Nanobody edits against a DUF4911 domain-containing protein

The target, a DUF4911 domain-containing protein: MKSYEYIISTDKYNIDFINKVVEAYEGLAIIRTLDRKEGLIKLLTNTYFIDDINLLIDKFRKNGIDMKILEERVWKGEL

The starting binder, a nanobody (VHH): EVQLLESGGGLVQPGGSLRLSCAASGFTFSKYPMSWVRQAPGKGPEWVSGIIGNGGFTYYARSVEGRFTISRDNSKNTLYLQMNSLRAEDTAVYYCAKADGDSDSDSDGTNYHRGQGTLVTVSS

This is the structural model for those sequences.
Amino acid sequence: MKSYEYIISTDKYNIDFINKVVEAYEGLAIIRTLDRKEGLIKLLTNTYFIDDINLLIDKFRKNGIDMKILEERVWKGEL
Amino acid sequence: EVQLLESGGGLVQPGGSLRLSCAASGFTFSKYPMSWVRQAPGKGPEWVSGIIGNGGFTYYARSVEGRFTISRDNSKNTLYLQMNSLRAEDTAVYYCAKADGDSDSDSDGTNYHRGQGTLVTVSS
Repeated sequence: MKSYEYIISTDKYNIDFINKVVEAYEGLAIIRTLDRKEGLIKLLTNTYFIDDINLLIDKFRKNGIDMKILEERVWKGEL
Repeated sequence: EVQLLESGGGLVQPGGSLRLSCAASGFTFSKYPMSWVRQAPGKGPEWVSGIIGNGGFTYYARSVEGRFTISRDNSKNTLYLQMNSLRAEDTAVYYCAKADGDSDSDSDGTNYHRGQGTLVTVSS
């Protein structure tokens, strides 16, 4: 099992809401804000949950939350 | 400046219903997700529900899911919480909360504006 990360651009006004939704799915993922003014966030999960995360992102998009995946990759506990 | 005014709290029997309102001013209401946060005596804040700016996406804490309904009317700058099947553990001061999207804080998203709150007491 490996960590997996998404780098996402969104409207800064939605960051806290996205955090709360993700928190409601206990153990699914962790959100870190990389740049609040530019709406840049990191979503950390594991490879078992990639499909669940993609479905959640689609649900956000279908409901008017702009989420642009800038990068996604296996996370090695870093940078 | 941002102003949030909660109302609609009161004393109600278990199983009863209340509808909370939050009048918002000082910002473009439809741009911001809104939340209801409650705080019981001697306890920390609990985010019970939230709603996206256009109203199309909501969340609920497990403790209230199926019983509470969040909604907003962007034409009236008003947030609502319909509370049904109330229980003693729902007793708390309820606050309307607006996310502070302009903050430089990189904390866990705890920067927000809230009003004075409205007290809900569920007593049997």

The site on the target is mostly helical. It offers aromatic and aliphatic surface at Y13, F17, V21, L56, F60 and the loop residue I65. Among these lie the basic K12, K20, R36, K37 and K59, the acidic D16 and E26, and the amides N14 and N63.

All structures and binding effects described here are computed, not measured. Residues are numbered sequentially along each chain, not by an antibody scheme. Each variant is made from the baseline, the best design so far. At first this is the starting nanobody, which the model cannot place reliably on the target.

1. Y59→W enlarges an aromatic residue in the binder's CDR2, whose partners at this stage are unknown. The variant scores below the baseline, and tyrosine stays. The binder still has no dependable placement, so contacts cannot explain why the larger ring fares worse.

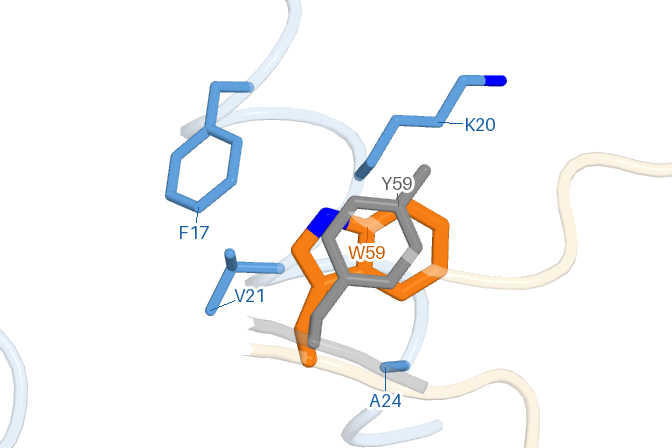
Binder edit Y59→W, with the old side chain in gray, the new one in orange, and target F17, K20, V21 and A24 in blue. These views use one predicted model apiece and draw its polar contacts as dashes; the description keeps to bonds found in a majority of the models.

2. N54→Y replaces a small CDR2 amide, also without assignable contacts, with a phenol ring. Computed binding goes down and the edit is dropped. The added aromatic surface does not settle the nanobody on the target.

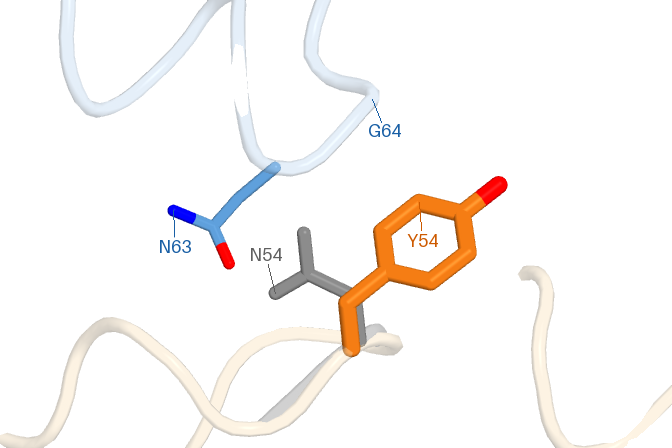
N54→Y near target N63 and G64, with the old binder superimposed on the variant's pose.

3. D104→W exchanges a CDR3 carboxylate with no established partner for a bulky indole. By the model, this variant is less likely to bind, so D104 remains. With the docking still uncertain, the cost could lie in either the lost charge or the added bulk.

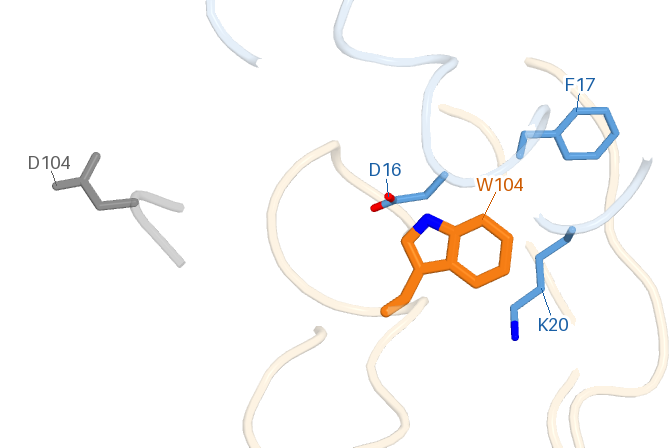
D104→W near target D16, F17 and K20, with the old binder superimposed on the variant's pose.

4. D102→S removes another CDR3 charge of unknown role and leaves a small hydroxyl. The edit is predicted to destabilize the complex and is set aside. No trustworthy geometry emerges to show why.

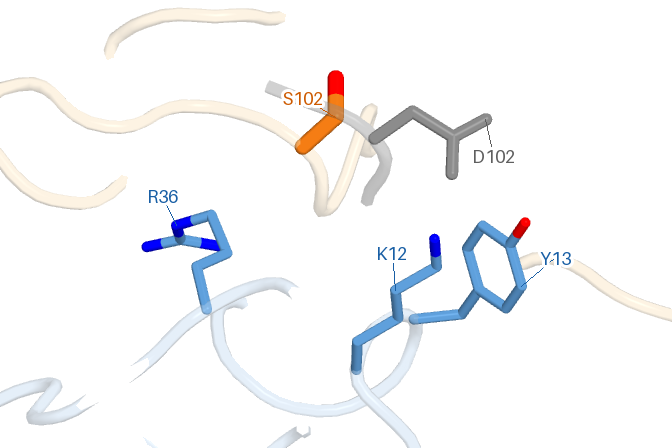
D102→S with target K12, Y13 and R36.

5. G56→S adds a short polar side chain to a CDR2 glycine whose position against the target is unresolved. This variant scores below the baseline, which keeps its glycine. Serine has no reliable contacts either, and the cause remains open.

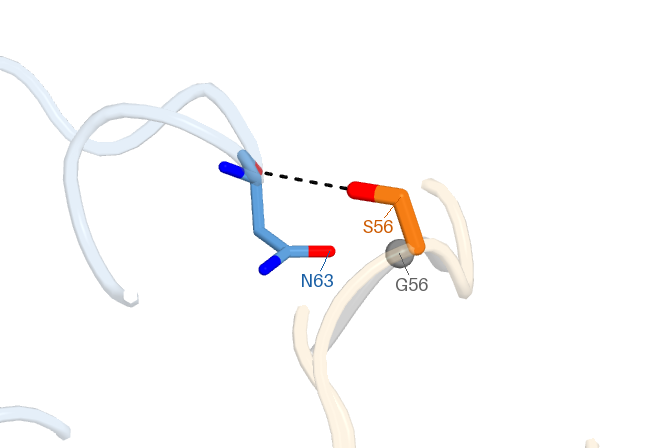
G56→S with target N63.

6. P33→Q in CDR1 and S105→Q in CDR3 introduce long amides at positions with no defined contacts. Computed binding falls, and neither edit is carried forward. The binder remains unplaced, and the loss cannot be assigned to either glutamine alone.

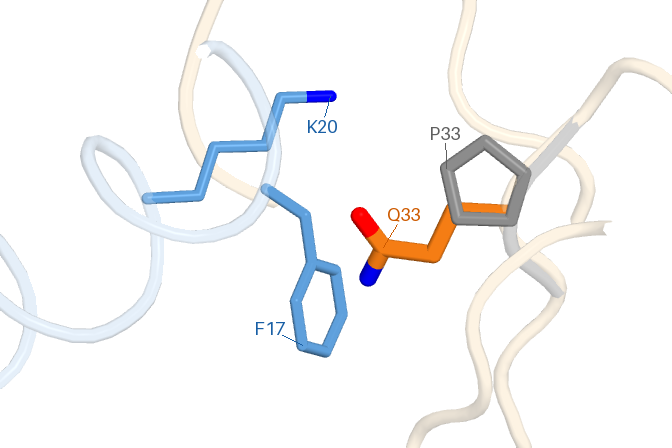
P33→Q near target F17 and K20, with the old binder superimposed on the variant's pose.

7. G56→N puts an amide on the CDR2 glycine, which still has no known partner. Computed binding is essentially unchanged, so the starting design remains the baseline. The model can now place the binder, but N56 only grazes target N63, perhaps too lightly to matter.

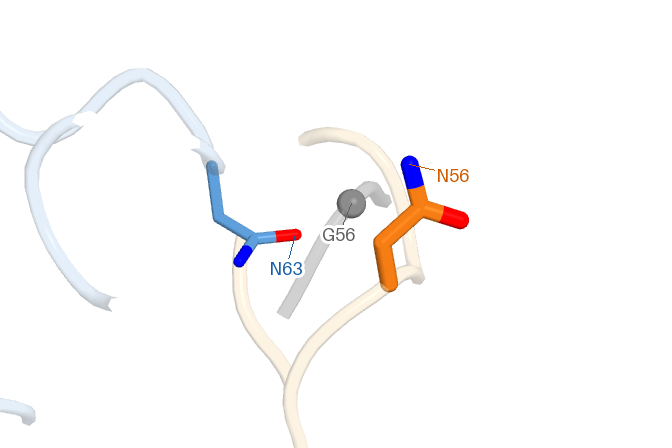
G56→N with target N63.

8. F57→M trades a rigid CDR2 ring for a flexible thioether, while G101→A adds a methyl group in CDR3. Neither old residue has dependable contacts. The modelled interface improves, and both edits enter the baseline. In a now well-defined pose, M57 lies against target F17, K59, F60 and N63, and A101 rests on target K12 and Y13. Methionine may adapt to this uneven, partly aromatic patch better than phenylalanine, and alanine may stiffen CDR3 while adding nonpolar contact. Their separate contributions are unknown.

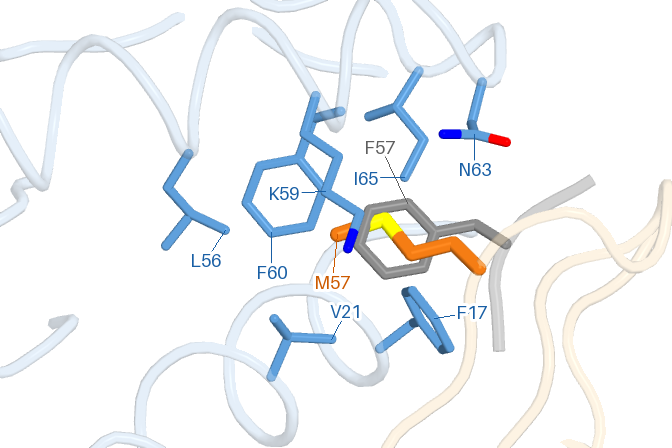
F57→M among target F17, V21, L56, K59, F60, N63 and I65.

9. G56→T places a branched, hydroxyl-bearing side chain where glycine just brushes target N63. The variant scores above the baseline and replaces it. T56 hydrogen-bonds to N63, and binder P33 gains contact with target Y13. Branching may hold the hydroxyl in a useful orientation. Serine and asparagine bring no gain here, but they appear in the starting design, so the difference could also reflect the edits at 57 and 101.

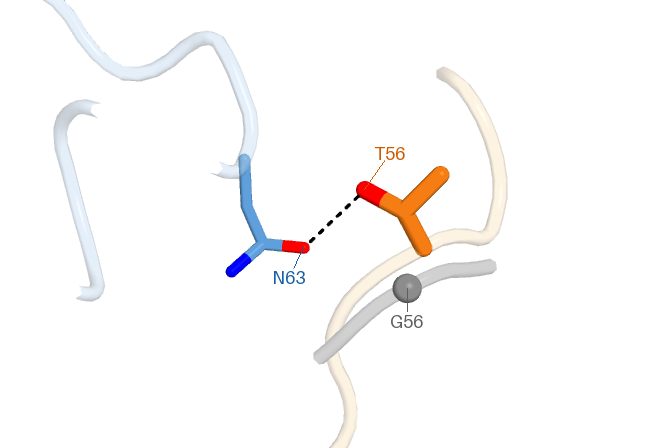
G56→T with target N63.

10. I52→N makes a hydrophobic CDR2 residue polar, where isoleucine sits against target F17 and I65. The edit is predicted to stabilize the complex and is kept. N52 retains F17, gives up I65 and hydrogen-bonds to the backbone of target N63. Binder T56 now also leans on N63, while binder M57 loses a contact with target V21. A directional bond to the target's main chain seems to be worth more here than the hydrophobic contact surrendered.

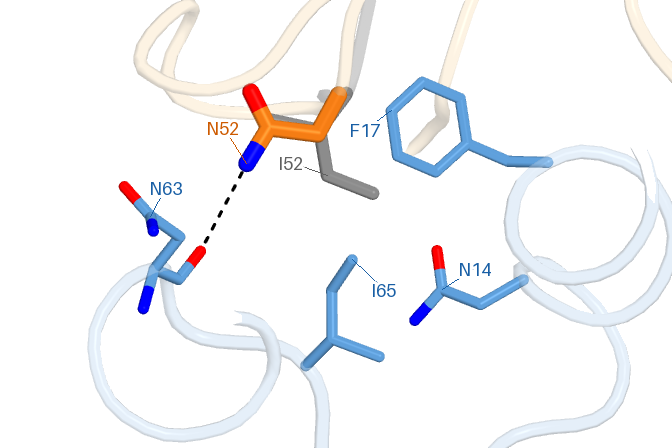
I52→N with target N14, F17, N63 and I65.

11. P33→A removes the CDR1 proline ring that touches target Y13 and F17. Computed binding drops sharply, and proline stays. Alanine still reaches F17 but no longer Y13. Proline both restrains the backbone and presents a compact nonpolar surface, so the penalty may come from a looser loop as much as from that particular contact.

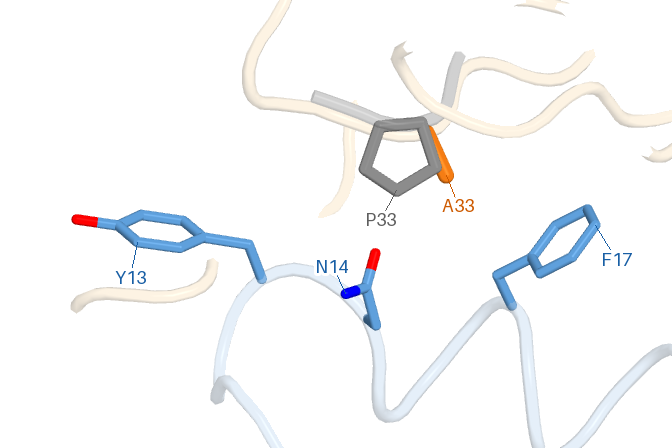
P33→A with target Y13, N14 and F17.

12. M57→E puts a carboxylate on the CDR2 residue nestled against target F17, K59, F60 and N63. The variant is far less likely to bind, by the model, and is discarded. The binder no longer has a reliable placement at all. Although K59 offers an opposite charge, the likely problem is the cost of stripping water from glutamate beside the phenylalanine rings.

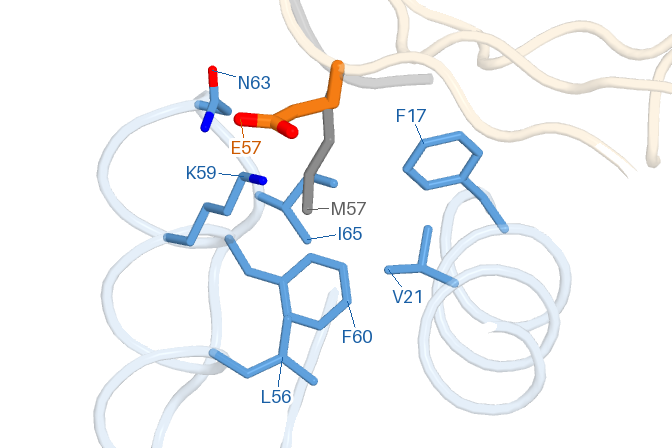
M57→E with target F17, V21, L56, K59, F60, N63 and I65, the variant superimposed on the baseline's pose.

13. G50→D adds an acid in CDR2, where glycine makes only glancing contact with target F17. The modelled interface deteriorates severely, so G50 is retained. D50 presses against target F17 and K20 and forms a salt bridge with the lysine. Binder S35 gains a hydrogen bond to K20, and binder Y112 meets and hydrogen-bonds to target D16, but binder Y59 loses its packing against K20. The new polar contacts probably cannot repay crowding a charge beside F17 and parting the lysine from the tyrosine.

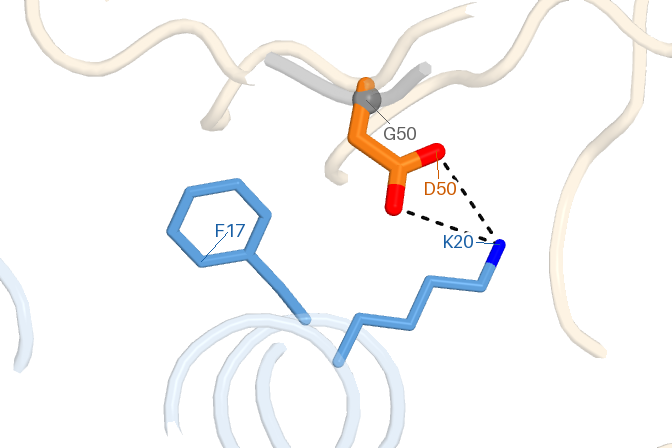
G50→D with target F17 and K20.

14. P33→N substitutes a polar amide for the CDR1 ring lying on target Y13 and F17. It scores far below the baseline and is not kept. N33 holds on to F17 and hydrogen-bonds to target N14, but the Y13 contact goes, as does the bond from binder N54 to the backbone of target N63. Together with the alanine result, this suggests that proline's shape and rigidity help position CDR1 and the neighbouring CDR2.

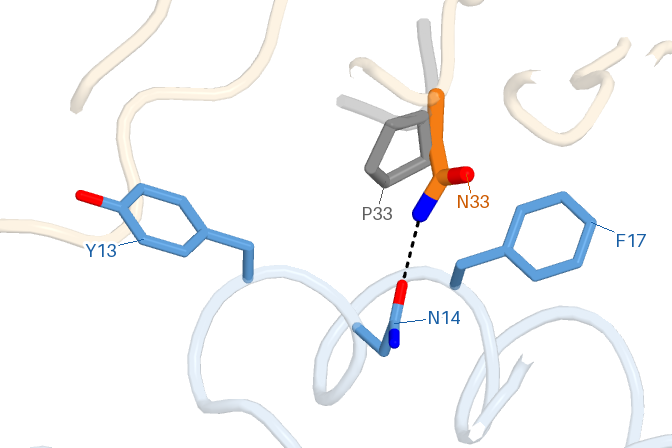
P33→N with target Y13, N14 and F17.

15. Y32→F takes the hydroxyl off a CDR1 ring that rests against target Y13. Computed binding holds about level, and the baseline keeps tyrosine. F32 makes the same contact, which implies that the ring does the work and the hydroxyl adds little.

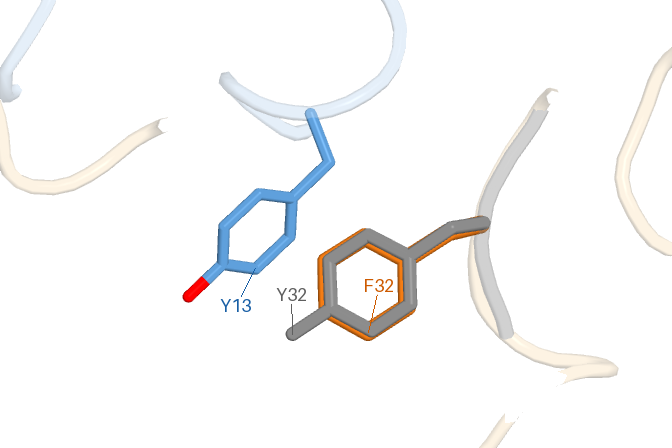
Y32→F with target Y13.

16. T56→Y and D104→L change CDR2 and CDR3 together. Threonine lies against target N63 and hydrogen-bonds to it, while the aspartate forms a salt bridge with target K37. The pair is predicted to destabilize the complex, and both edits are dropped. Y56 and L104 merely skim those same partners. Tyrosine is probably too long to put its hydroxyl where threonine does, and leucine cannot pair with a charge. Either loss, or both, could account for the result.

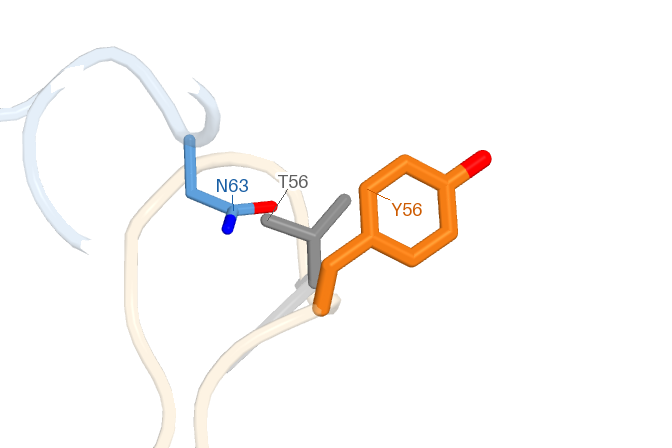
T56→Y with target N63.

17. A99→Y places a large aromatic residue in CDR3, where alanine scarcely reaches target D16. Computed binding goes up, and the variant becomes the baseline. Y99 lies against D16, and binder Y112 now touches and hydrogen-bonds to the same aspartate. Binder P33 exchanges its contact with target Y13 for one with N14, so its Y13 contact appears dispensable. Tyrosine plausibly fills spare room beside D16 and helps seat Y112. The same Y112 contacts arise with G50→D, so they do not ensure a gain by themselves.

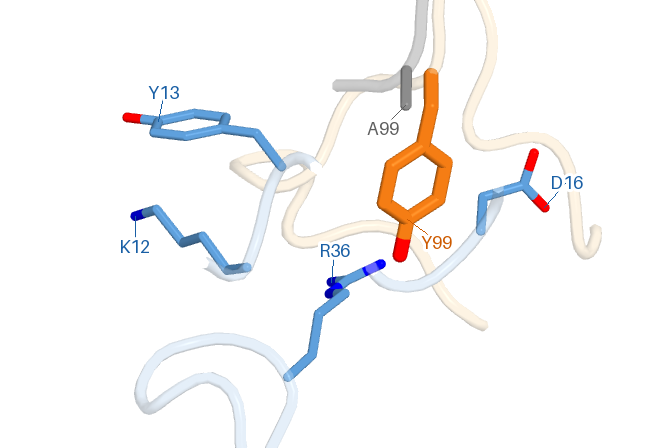
A99→Y with target K12, Y13, D16 and R36.

The best design overall is variant 17, which carries I52→N, G56→T, F57→M, A99→Y and G101→A. It scores far above the starting nanobody, and its interface is predicted with confidence.

Its sequence: EVQLLESGGGLVQPGGSLRLSCAASGFTFSKYPMSWVRQAPGKGPEWVSGINGNGTMTYYARSVEGRFTISRDNSKNTLYLQMNSLRAEDTAVYYCAKYDADSDSDSDGTNYHRGQGTLVTVSS

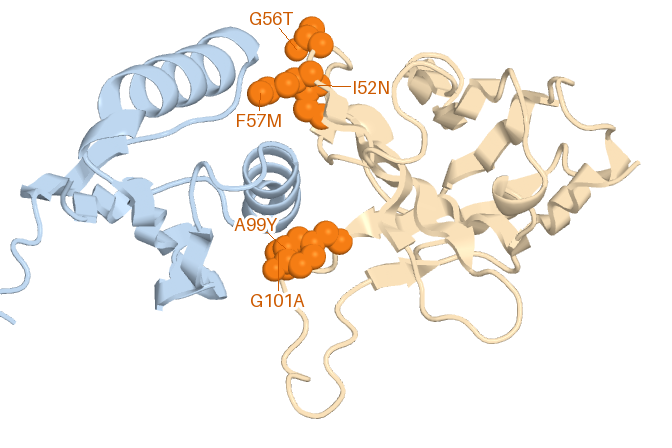
The whole final complex, with the target in pale blue, the binder in pale orange and the side chains that differ from the start as orange spheres.

The predictions favor a binder that surrounds target F17 with uncharged side chains, here P33, N52, M57 and Y59. At binder position 57, a flexible hydrophobic residue suits the patch by target F17 and F60, although methionine's gain is seen only together with A101. Around target N63 they favor compact hydrogen-bonding residues, with binder N52 and N54 addressing its backbone and T56 also bonding to it. Target K20 is held by the binder's aromatic residues, lying against framework W47 and CDR2 Y59 and hydrogen-bonding to Y112.

In the binder's CDR1, the predictions favor proline at 33 and accept either tyrosine or phenylalanine at 32, against target Y13. In CDR3, the favored design sets Y99 and Y112 against target D16, and the small A101 against target K12 and Y13. Binder D102 and D104 pair with target K12 and K37, and the backbone of binder S103 bonds to target R36. Keeping those acids fits every variant that removes one, though neither is tested alone in a well-placed binder.

The edits to avoid, by the model, are above all an acid at binder position 50 or 57, next to target F17, and the replacement of P33. Added aromatic bulk helps at 99, but variants that introduce it at 54, 56, 59 or 104 score lower, on weaker evidence from uncertain poses or paired edits. A new salt bridge or hydrogen bond is not enough to raise computed binding, and should be weighed against the charge it buries and the loop shape it may disturb.